The target is a DUF1851 domain-containing protein from Mycobacteriaceae, and the sequence used may be one domain of it.

Target sequence: MTDYSRLTSSWSYWANLAHFQNVSVSTSCEDCSIRFASSDYSVHLRTEDTWWIIDTVDDRGQRNADAAKFSDYELTEKYLIWTWASLARSAIGAPPLGPGLYSQGFAPAVDAVEIRAGIYELQMGEERAVLVEPYATIFSHLLGKPVIEIEQMVRQGIE

Starting binder, a minibinder: MKAIELLVELAAGNADEELWEKFKKKYPPHLEPIIKAVKEGKEAGKDKEELKALVTRYAKLHGLTILLSRADDEIDQ

Co-folded model of the target and the binder:
Amino acid sequence: MTDYSRLTSSWSYWANLAHFQNVSVSTSCEDCSIRFASSDYSVHLRTEDTWWIIDTVDDRGQRNADAAKFSDYELTEKYLIWTWASLARSAIGAPPLGPGLYSQGFAPAVDAVEIRAGIYELQMGEERAVLVEPYATIFSHLLGKPVIEIEQMVRQGIE
Amino acid sequence: MKAIELLVELAAGNADEELWEKFKKKYPPHLEPIIKAVKEGKEAGKDKEELKALVTRYAKLHGLTILLSRADDEIDQ
């Protein structure tokens, strides 16, 4: 049984800091394992075969299926925490973290293969991710970091 | 009209001045760098679709995707 407590706490913190409305978390999702919801933006987290798959839903209800895929749950936590924090940092006027990571190009320790235009598969050991640019380049620098380091990173300069 | 399309038109000098001032007042810290990037892209010969893609990439880099989605709602009224 996957323990969603870290992601649930993270969603509550960052979504409220971003001023998202009607923030909630539900495991009563027919088409996903857990939904991190708001009026502004929602994330549906599901599993298919051995992949953890993220679908996003915008404020008009339009679904972007297969927005990101990860070989395991811990990678999924890293991505979601980072991206939620990125949205919240922008909402409060804090410096963005994405441009600095992106400007470095793909991290040397990560194998990156473009599998479709602008979509990369990242691999480091047994860890795999499928992401659209610029998130693929950014995540290559996060992939090898413990979740706790990412949590510390995204809080720099805002608390 | 999508906020991305509005930003491209504003940077090109093609947009309604009244709508531009409304948009600029609401999102001032985010507009200057985006407009600069669009103008540089246009001088480099990028077409309209390439400029929209540039704004989209910028938004993802800077965590602005939801803010721009909210701007779409405001533009649609």

Nothing described here has been made or tested in a laboratory; the structures, the contacts and the effects on binding are all computed predictions.

Take the starting binder as the first reference. Would one anticipate the variant with R to F at position 57 and L to V at position 67 to bind the target less well than the reference? No; better binding is anticipated. In the reference, the binder's R57, on helix 4, hydrogen-bonds to the target's Y102. F57 instead packs against the target's Y102, E133 and P134, perhaps because a flat, greasy ring suits a surface containing tyrosine and proline. V67, on helix 5, only grazes the target's S90, but the two mutations were made together, so the credit is shared. Both enter the reference.

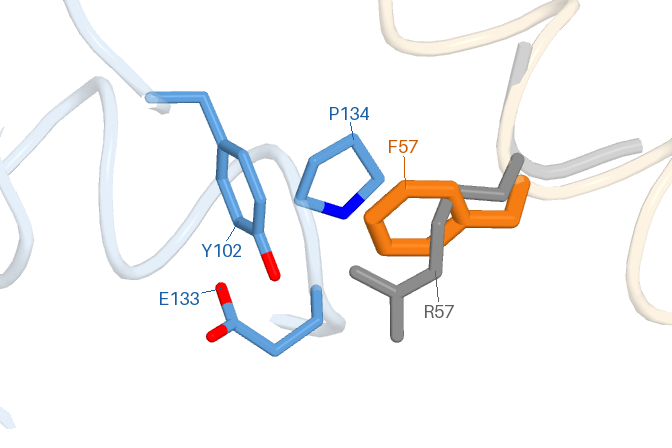
R to F at position 57, with the old side chain in gray, the new one in orange and the target's Y102, E133 and P134 in blue. Here and below, any dashes link polar atoms that lie close in one sampled model; only those that persist from model to model count as bonds in the text.

Tell me if combining K to N at position 60, I to R at position 66 and D to E at position 73 compromises binding. Yes, binding is predicted to be badly compromised. I66, on helix 5, packs on the target's F20, Y41 and L87; R66 keeps F20 and gains a salt bridge with D40, but leaves Y41 and L87. E73 loses D73's salt bridge to the target's R60 while staying close to D59, which has the same charge. N60 still packs on P134 and Y135, as K60 did. A likely factor is the charged side chain replacing a greasy one at position 66, though the three mutations are not separated. The reference is unchanged.

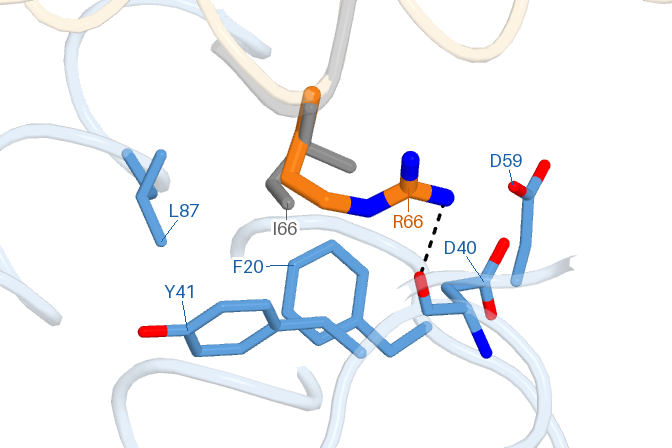
I to R at position 66, with the target's F20, D40, Y41, D59 and L87.

I'm tempted to drop the variant with H to Q at position 30, K to N at position 60 and T to Q at position 65 from the panel. Would that mean missing a better binder? No, it is expected to bind about the same. H30, on helix 3, hydrogen-bonds to the backbone of the target's A94 and packs on P96, while Q30 makes only light contact with S90 and G93. On helix 5, T65 merely brushes L87 and Y135; Q65 packs on L87 and hydrogen-bonds to Y135. N60 keeps K60's contacts, and I66 loses Y41. Perhaps the gain at position 65 offsets the loss at position 30. The reference stays as it was.

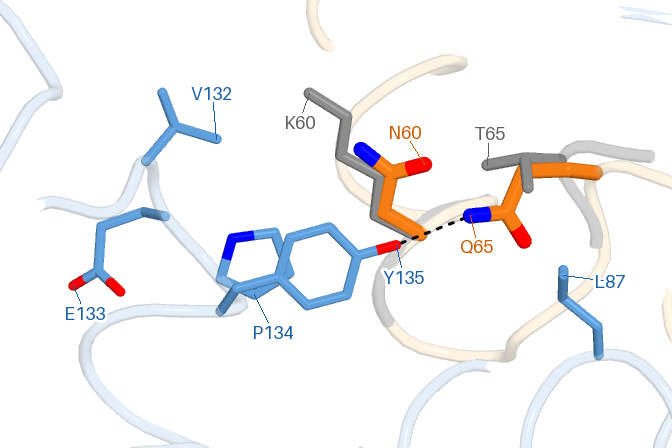
K to N at position 60 and T to Q at position 65, with the target's L87, V132, E133, P134 and Y135.

Is binding lost with P to I at position 28 and R to L at position 70? Yes, binding is predicted to decline. R70, on helix 5, hydrogen-bonds to the backbone of the target's A18, packs on F20 and forms a salt bridge with D40. L70 only grazes D40 and D59, probably because an uncharged side chain has nothing to offer an aspartate. Position 28, on helix 3, has little contact before or after. Neither mutation is kept.

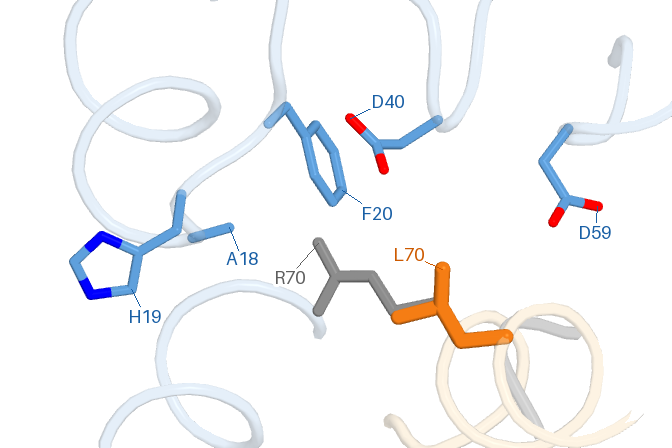
R to L at position 70, with the target's A18, H19, F20, D40 and D59.

Rate K to A at position 60, L to F at position 61 and D to E at position 76 as a modification to the binder's binding. Harmful, most likely, and by a wide margin in the predictions. In the reference, K60 packs on the target's P134 and Y135, L61 packs on G98, P99, Y102 and P134, and D76 forms a salt bridge with R60. The variant has no reliably predicted placement on the target, so there are no new contacts to read and no way to say which mutation is responsible. The reference stands.

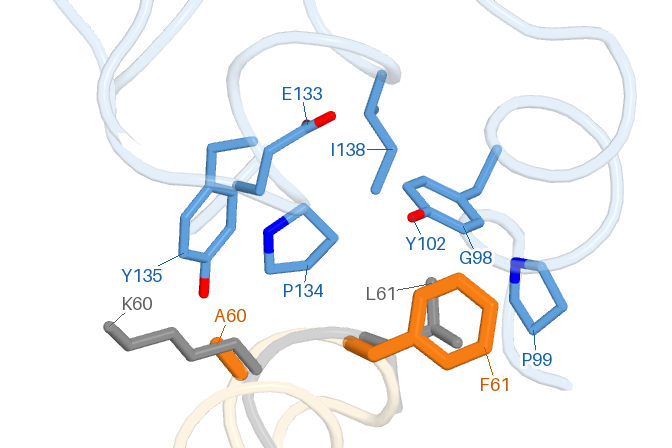
K to A at position 60 and L to F at position 61, with the target's G98, P99, Y102, E133, P134, Y135 and I138.

Is binding to the target enhanced by the variant with L to W at position 64 and R to F at position 70? No, it is predicted to be diminished. W64, on helix 5, does more than L64: it packs on the target's S90 and hydrogen-bonds to it, where leucine made only light contact. F70 packs on D40 but gives up R70's salt bridge there, along with its contacts to A18 and F20. An aromatic ring cannot replace a positive charge, which may outweigh the gain at position 64. The reference does not change.

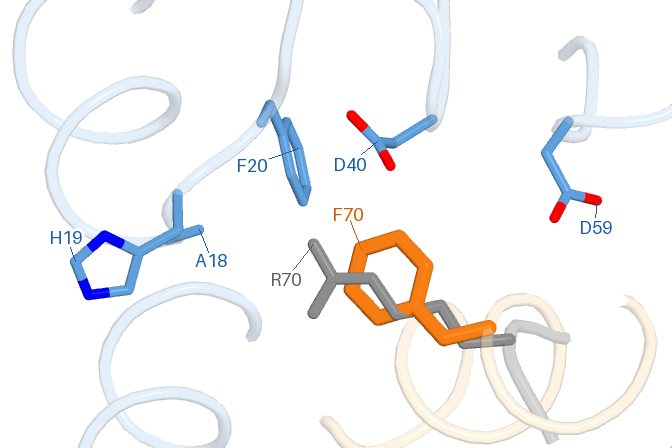
R to F at position 70, with the target's A18, H19, F20, D40 and D59.

Would one anticipate the variant with P to K at position 29, H to Q at position 30 and T to Q at position 65 to bind the target less well than the reference? No; better binding is anticipated. Q30 now hydrogen-bonds to the backbone of the target's S90, replacing H30's contacts with A94 and P96. Q65 again packs on L87 and hydrogen-bonds to Y135, which its longer polar side chain may make possible. K29 has no steady contact, and G63's backbone hydrogen bond to S90 is lost. The same mutations at positions 30 and 65 only held level when paired with N60, so the company they keep seems to matter. All three join the reference.

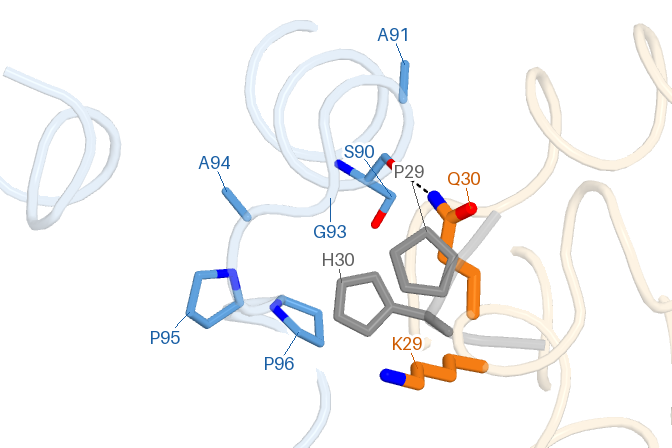
P to K at position 29 and H to Q at position 30, with the target's S90, A91, G93, A94, P95 and P96.

Tell me if G to T at position 63, R to E at position 70 and D to Q at position 72 compromises binding. Yes, binding is predicted to be compromised. T63, in the loop before helix 5, packs on the target's S86 and L87 and makes a backbone hydrogen bond to S90. Q72 packs on R60 and makes a backbone hydrogen bond to it. Against these gains, E70 loses R70's hydrogen bond to the backbone of A18, F57 loses E133 and L61 loses G98. Putting a negative charge near the target's D40 is a plausible cause, though not an isolated one. The reference is kept.

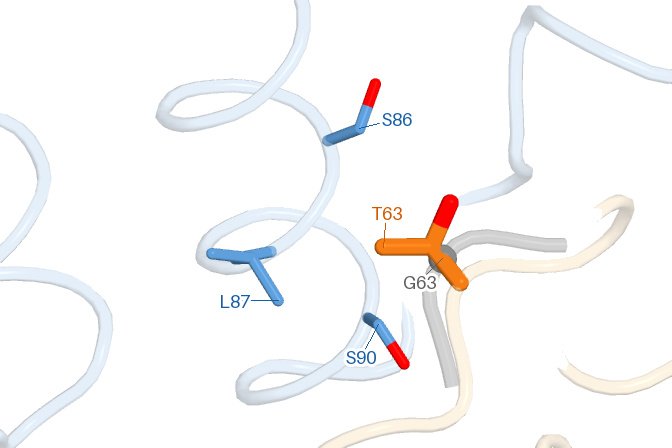
G to T at position 63, with the target's S86, L87 and S90.

I'm tempted to drop the variant with L to A at position 64 and I to V at position 66 from the panel. Would that mean missing a better binder? Yes, keep it; it is predicted to bind better. Directly, little is gained: A64 grazes the target's S90 as L64 did, and V66 keeps F20 but loses L87. Elsewhere, K29 now hydrogen-bonds to the backbone of G93, and Q30 and V67 pack on S90, while H62 loses a backbone hydrogen bond to S90. Smaller side chains on helix 5 may let their neighbors sit closer. Both mutations enter the reference.

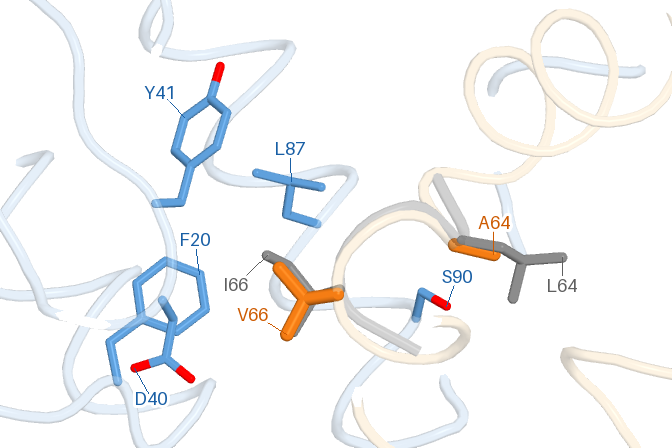
L to A at position 64 and I to V at position 66, with the target's F20, D40, Y41, L87 and S90.

Is binding lost with K to Y at position 42, K to N at position 60 and H to N at position 62? Yes, binding is predicted to decline. N60 keeps the target's P134 and Y135 but loses V132. H62, on helix 4, packs on P99, whereas N62 only skims S86, S90, P96 and P99. K29 also loses its hydrogen bond to G93, and position 42 touches nothing in either form. Shorter side chains covering less surface may contribute, but the mutations are not separated. The reference holds.

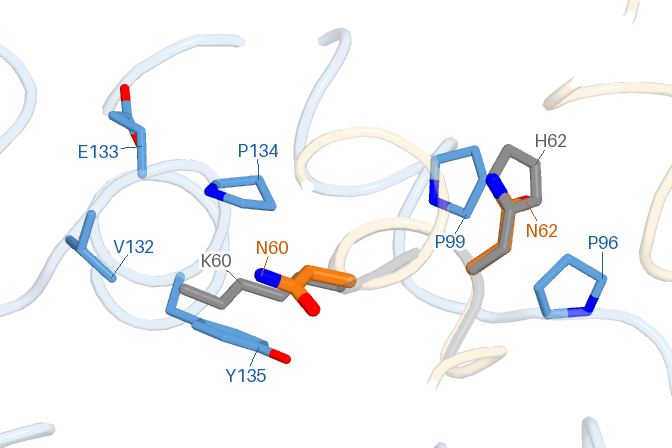
K to N at position 60 and H to N at position 62, with the target's P96, P99, V132, E133, P134 and Y135.

Rate A to M at position 3, K to Q at position 24 and I to L at position 35 as a modification to the binder's binding. Beneficial, most likely. None of these positions, on helices 1, 2 and 3, has steady contact with the target before or after. Elsewhere, G63 regains its backbone hydrogen bond to the target's S90 and D76 its salt bridge with R60, while Q30 and V67 no longer pack on S90. How mutations away from the interface would bring this about is not something the contacts explain. All three join the reference.

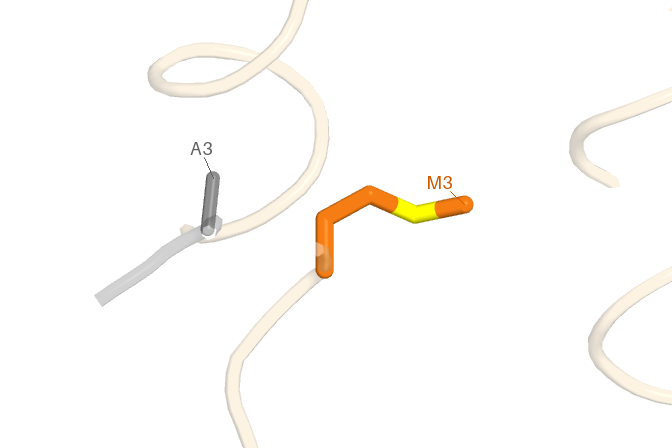
A to M at position 3, where no target residue is close enough to be drawn.

Is binding to the target enhanced by the variant with F to K at position 57 and G to E at position 63? No, it is predicted to be greatly diminished, and the binder settles in a different pose. K57 forms a salt bridge with the target's D59 in place of F57's packing on Y102, E133 and P134. E63 packs on Y135, and G63's backbone hydrogen bond to S90 disappears. Losing the aromatic ring is a likely contributor, but either mutation could have shifted the pose. The reference remains.

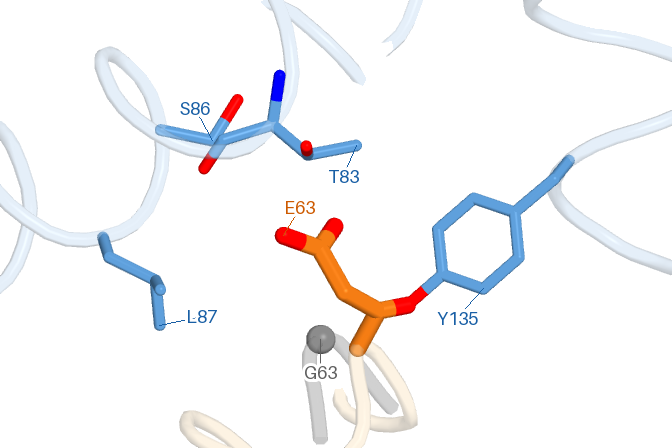
G to E at position 63, with the old binder laid onto the new pose and the target's T83, S86, L87 and Y135.

Would one anticipate the variant with Q to E at position 65 and V to I at position 66 to bind the target less well than the reference? No, comparable binding is anticipated. E65 keeps the hydrogen bond to the target's Y135 but no longer packs on L87. I66 packs on L87 and Y41 as well as on F20, the one residue V66 holds. The larger greasy side chain may make up for what position 65 gives away. The reference is not replaced.

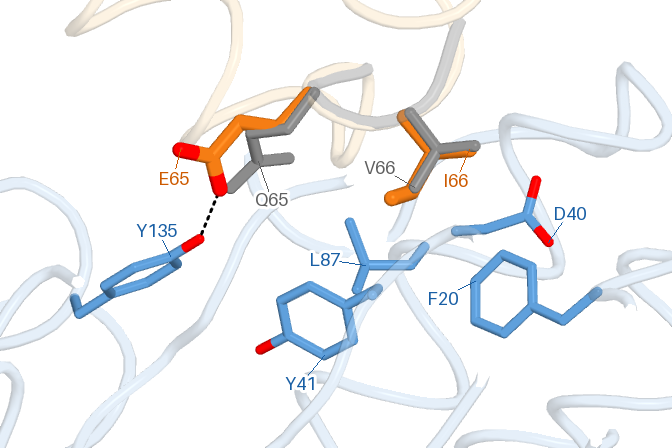
Q to E at position 65 and V to I at position 66, with the target's F20, D40, Y41, L87 and Y135.

Tell me if K to R at position 29 and K to Q at position 60 compromises binding. No, binding is predicted to stay intact. R29 hydrogen-bonds to the backbone of the target's G93, where K29 packs, and Q60 still packs on P134 and Y135. Q30 also packs on S90. Each new side chain is long and polar like the old one, which may be why little changes. The reference stays.

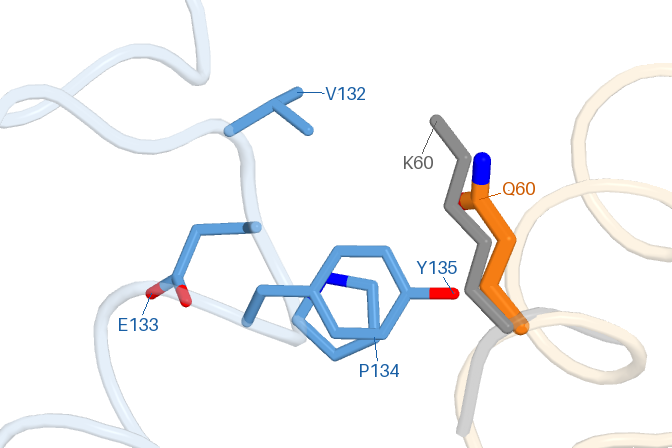
K to Q at position 60, with the target's V132, E133, P134 and Y135.

I'm tempted to drop the variant with K to Q at position 29 and K to N at position 60 from the panel. Would that mean missing a better binder? No, drop it; binding is predicted to decline. Q29 packs on the target's P95 rather than G93, and N60 keeps P134 and Y135. Q30 exchanges its hydrogen bond to the backbone of S90 for one to the backbone of A94 and packs on S90, while H62 gains a backbone hydrogen bond to S90. On paper this looks no poorer than before, so the contacts do not explain the decline. The reference is unchanged.

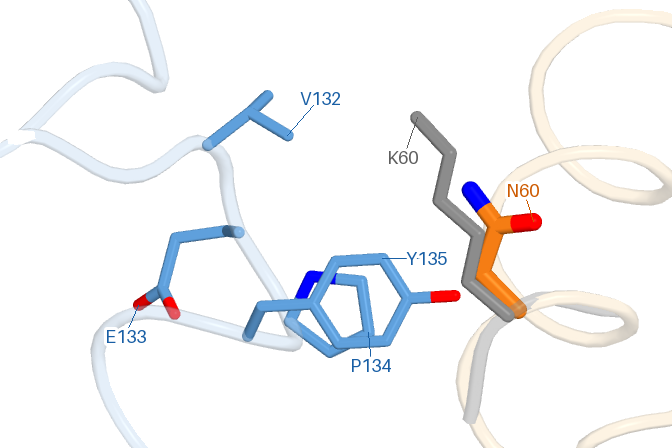
K to N at position 60, with the target's V132, E133, P134 and Y135.

Is binding lost with Q to Y at position 30, K to G at position 60 and G to M at position 63? Yes, a large decline is predicted, again with a different pose. Y30 hydrogen-bonds to the target's D59 instead of the backbone of S90. G60 only skims P134 and Y135, as might be expected of a residue with no side chain to cover them. M63 finds no steady contact, and G63's backbone hydrogen bond to S90 is gone. The blame cannot be divided among the three. The reference stands.

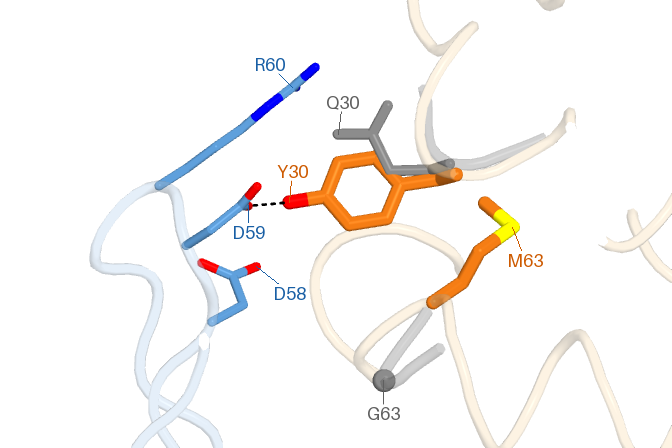
Q to Y at position 30 and G to M at position 63, with the old binder laid onto the new pose and the target's D58, D59 and R60.

Rate E to K at position 43 and H to N at position 62 as a modification to the binder's binding. Neutral, most likely. Position 43, on helix 3, is clear of the target in both forms. N62 swaps H62's packing on the target's P99 for light contact with S86, S90, P96 and P99. That modest polar side chain seems tolerable here, so H62 may not be essential. The reference is retained.

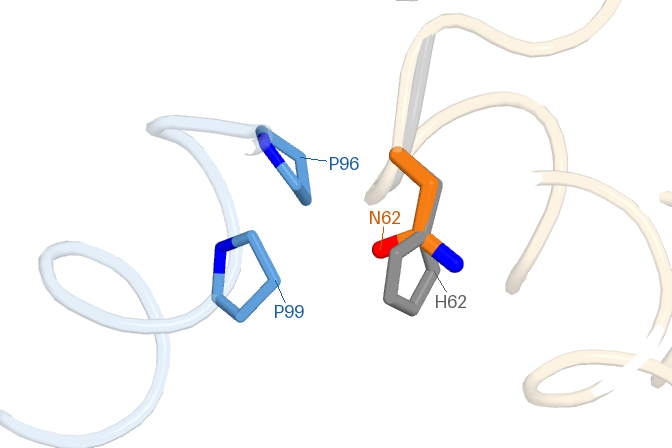
H to N at position 62, with the target's P96 and P99.

Is binding to the target enhanced by the variant with R to K at position 70 and D to P at position 73? No, it is predicted to be diminished. K70 keeps the salt bridge with the target's D40 and adds one with D59, but loses the hydrogen bond to the backbone of A18. P73 has no steady contact, so D73's salt bridge with R60 goes, as an uncharged residue would lead one to expect. The hydrogen bonds from Q30 and G63 to S90 are lost too, though Q30 now packs on S90 and A91, and V66 on Y41. Neither mutation is carried forward.

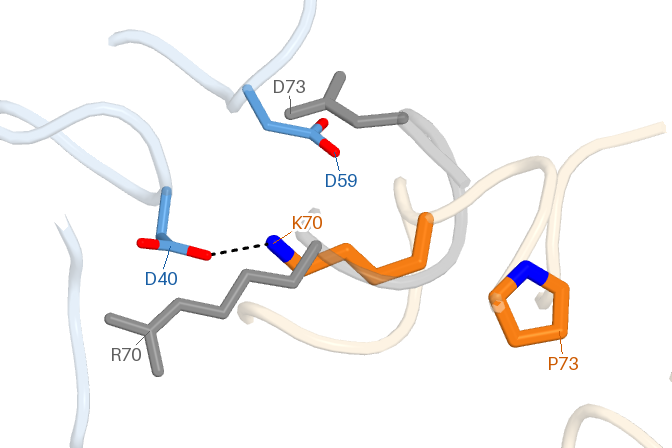
R to K at position 70 and D to P at position 73, with the old binder laid onto the new pose and the target's D40 and D59.

Would one anticipate the variant with K to L at position 60, R to E at position 70 and D to H at position 72 to bind the target less well than the reference? Yes, far weaker binding is anticipated. No trustworthy placement is predicted, so the new contacts cannot be read. What is at stake is K60's packing on the target's P134 and Y135, and R70's salt bridge with D40 and hydrogen bond to the backbone of A18. Reversing the charge opposite D40 is a plausible cause, but not a proven one. The reference survives.

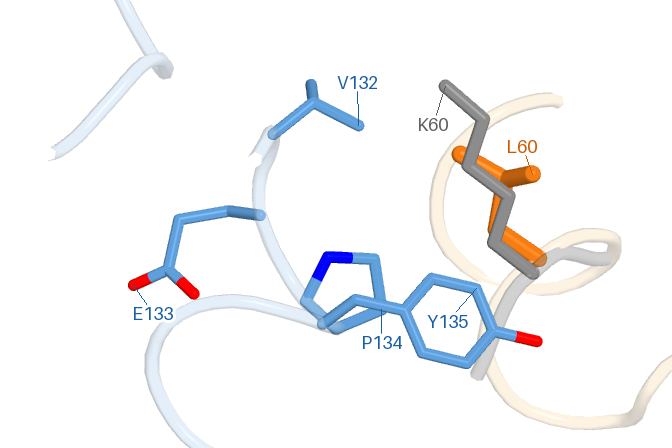
K to L at position 60, with the target's V132, E133, P134 and Y135.

The overall best is therefore the reference completed by M3, Q24 and L35, which also carries K29, Q30, F57, A64, Q65, V66 and V67. It is predicted to bind far better than the starting binder.

Final binder: MKMIELLVELAAGNADEELWEKFQKKYPKQLEPILKAVKEGKEAGKDKEELKALVTFYAKLHGAQVVLSRADDEIDQ

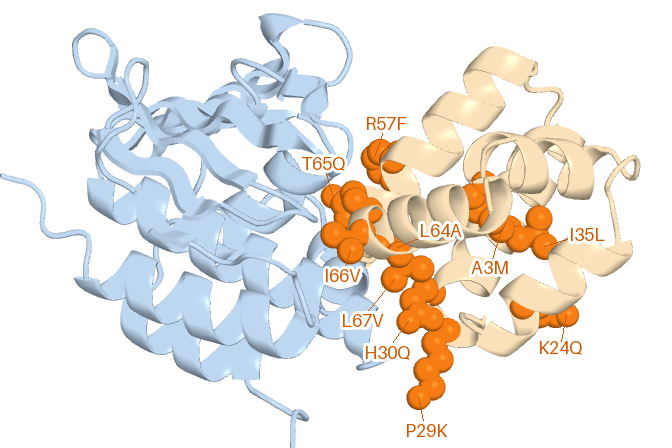
The whole final complex, with the target in pale blue, the binder in pale orange and the side chains that differ from the start as orange spheres.

What does this target want from a binder? The predictions favor a greasy, partly aromatic patch on helix 4: F57 against the target's Y102, E133 and P134, beside L61 on G98, P99, Y102 and P134. Position 60 should be long enough to cover P134 and Y135. K and Q both serve, N has a mixed record, and A, G and L each appear only in variants with large predicted losses.

On helix 5, position 66 favors V or I against F20, not a charged R. Position 65 favors Q or E, either of which can hydrogen-bond to Y135. Position 70 favors R, facing D40 and the backbone of A18; L, F, E and K all accompany weaker predicted binding, though never alone. Acidic residues at positions 73 and 76 suit the target's R60, although D73 also sits near the like-charged D59.

Around S90, the final design uses Q30's side chain and the backbone of G63. Replacing G63 with T, E or M always coincides with a predicted loss, so glycine is the safer choice there, with the caveat that other mutations were present each time. K or R at position 29 appears in the better and level variants, while H62 looks negotiable. Above all, avoid placing negative charge opposite D40 or giving up the greasy contacts on helix 4, and remember that residues far from the interface can matter for reasons the contacts do not show.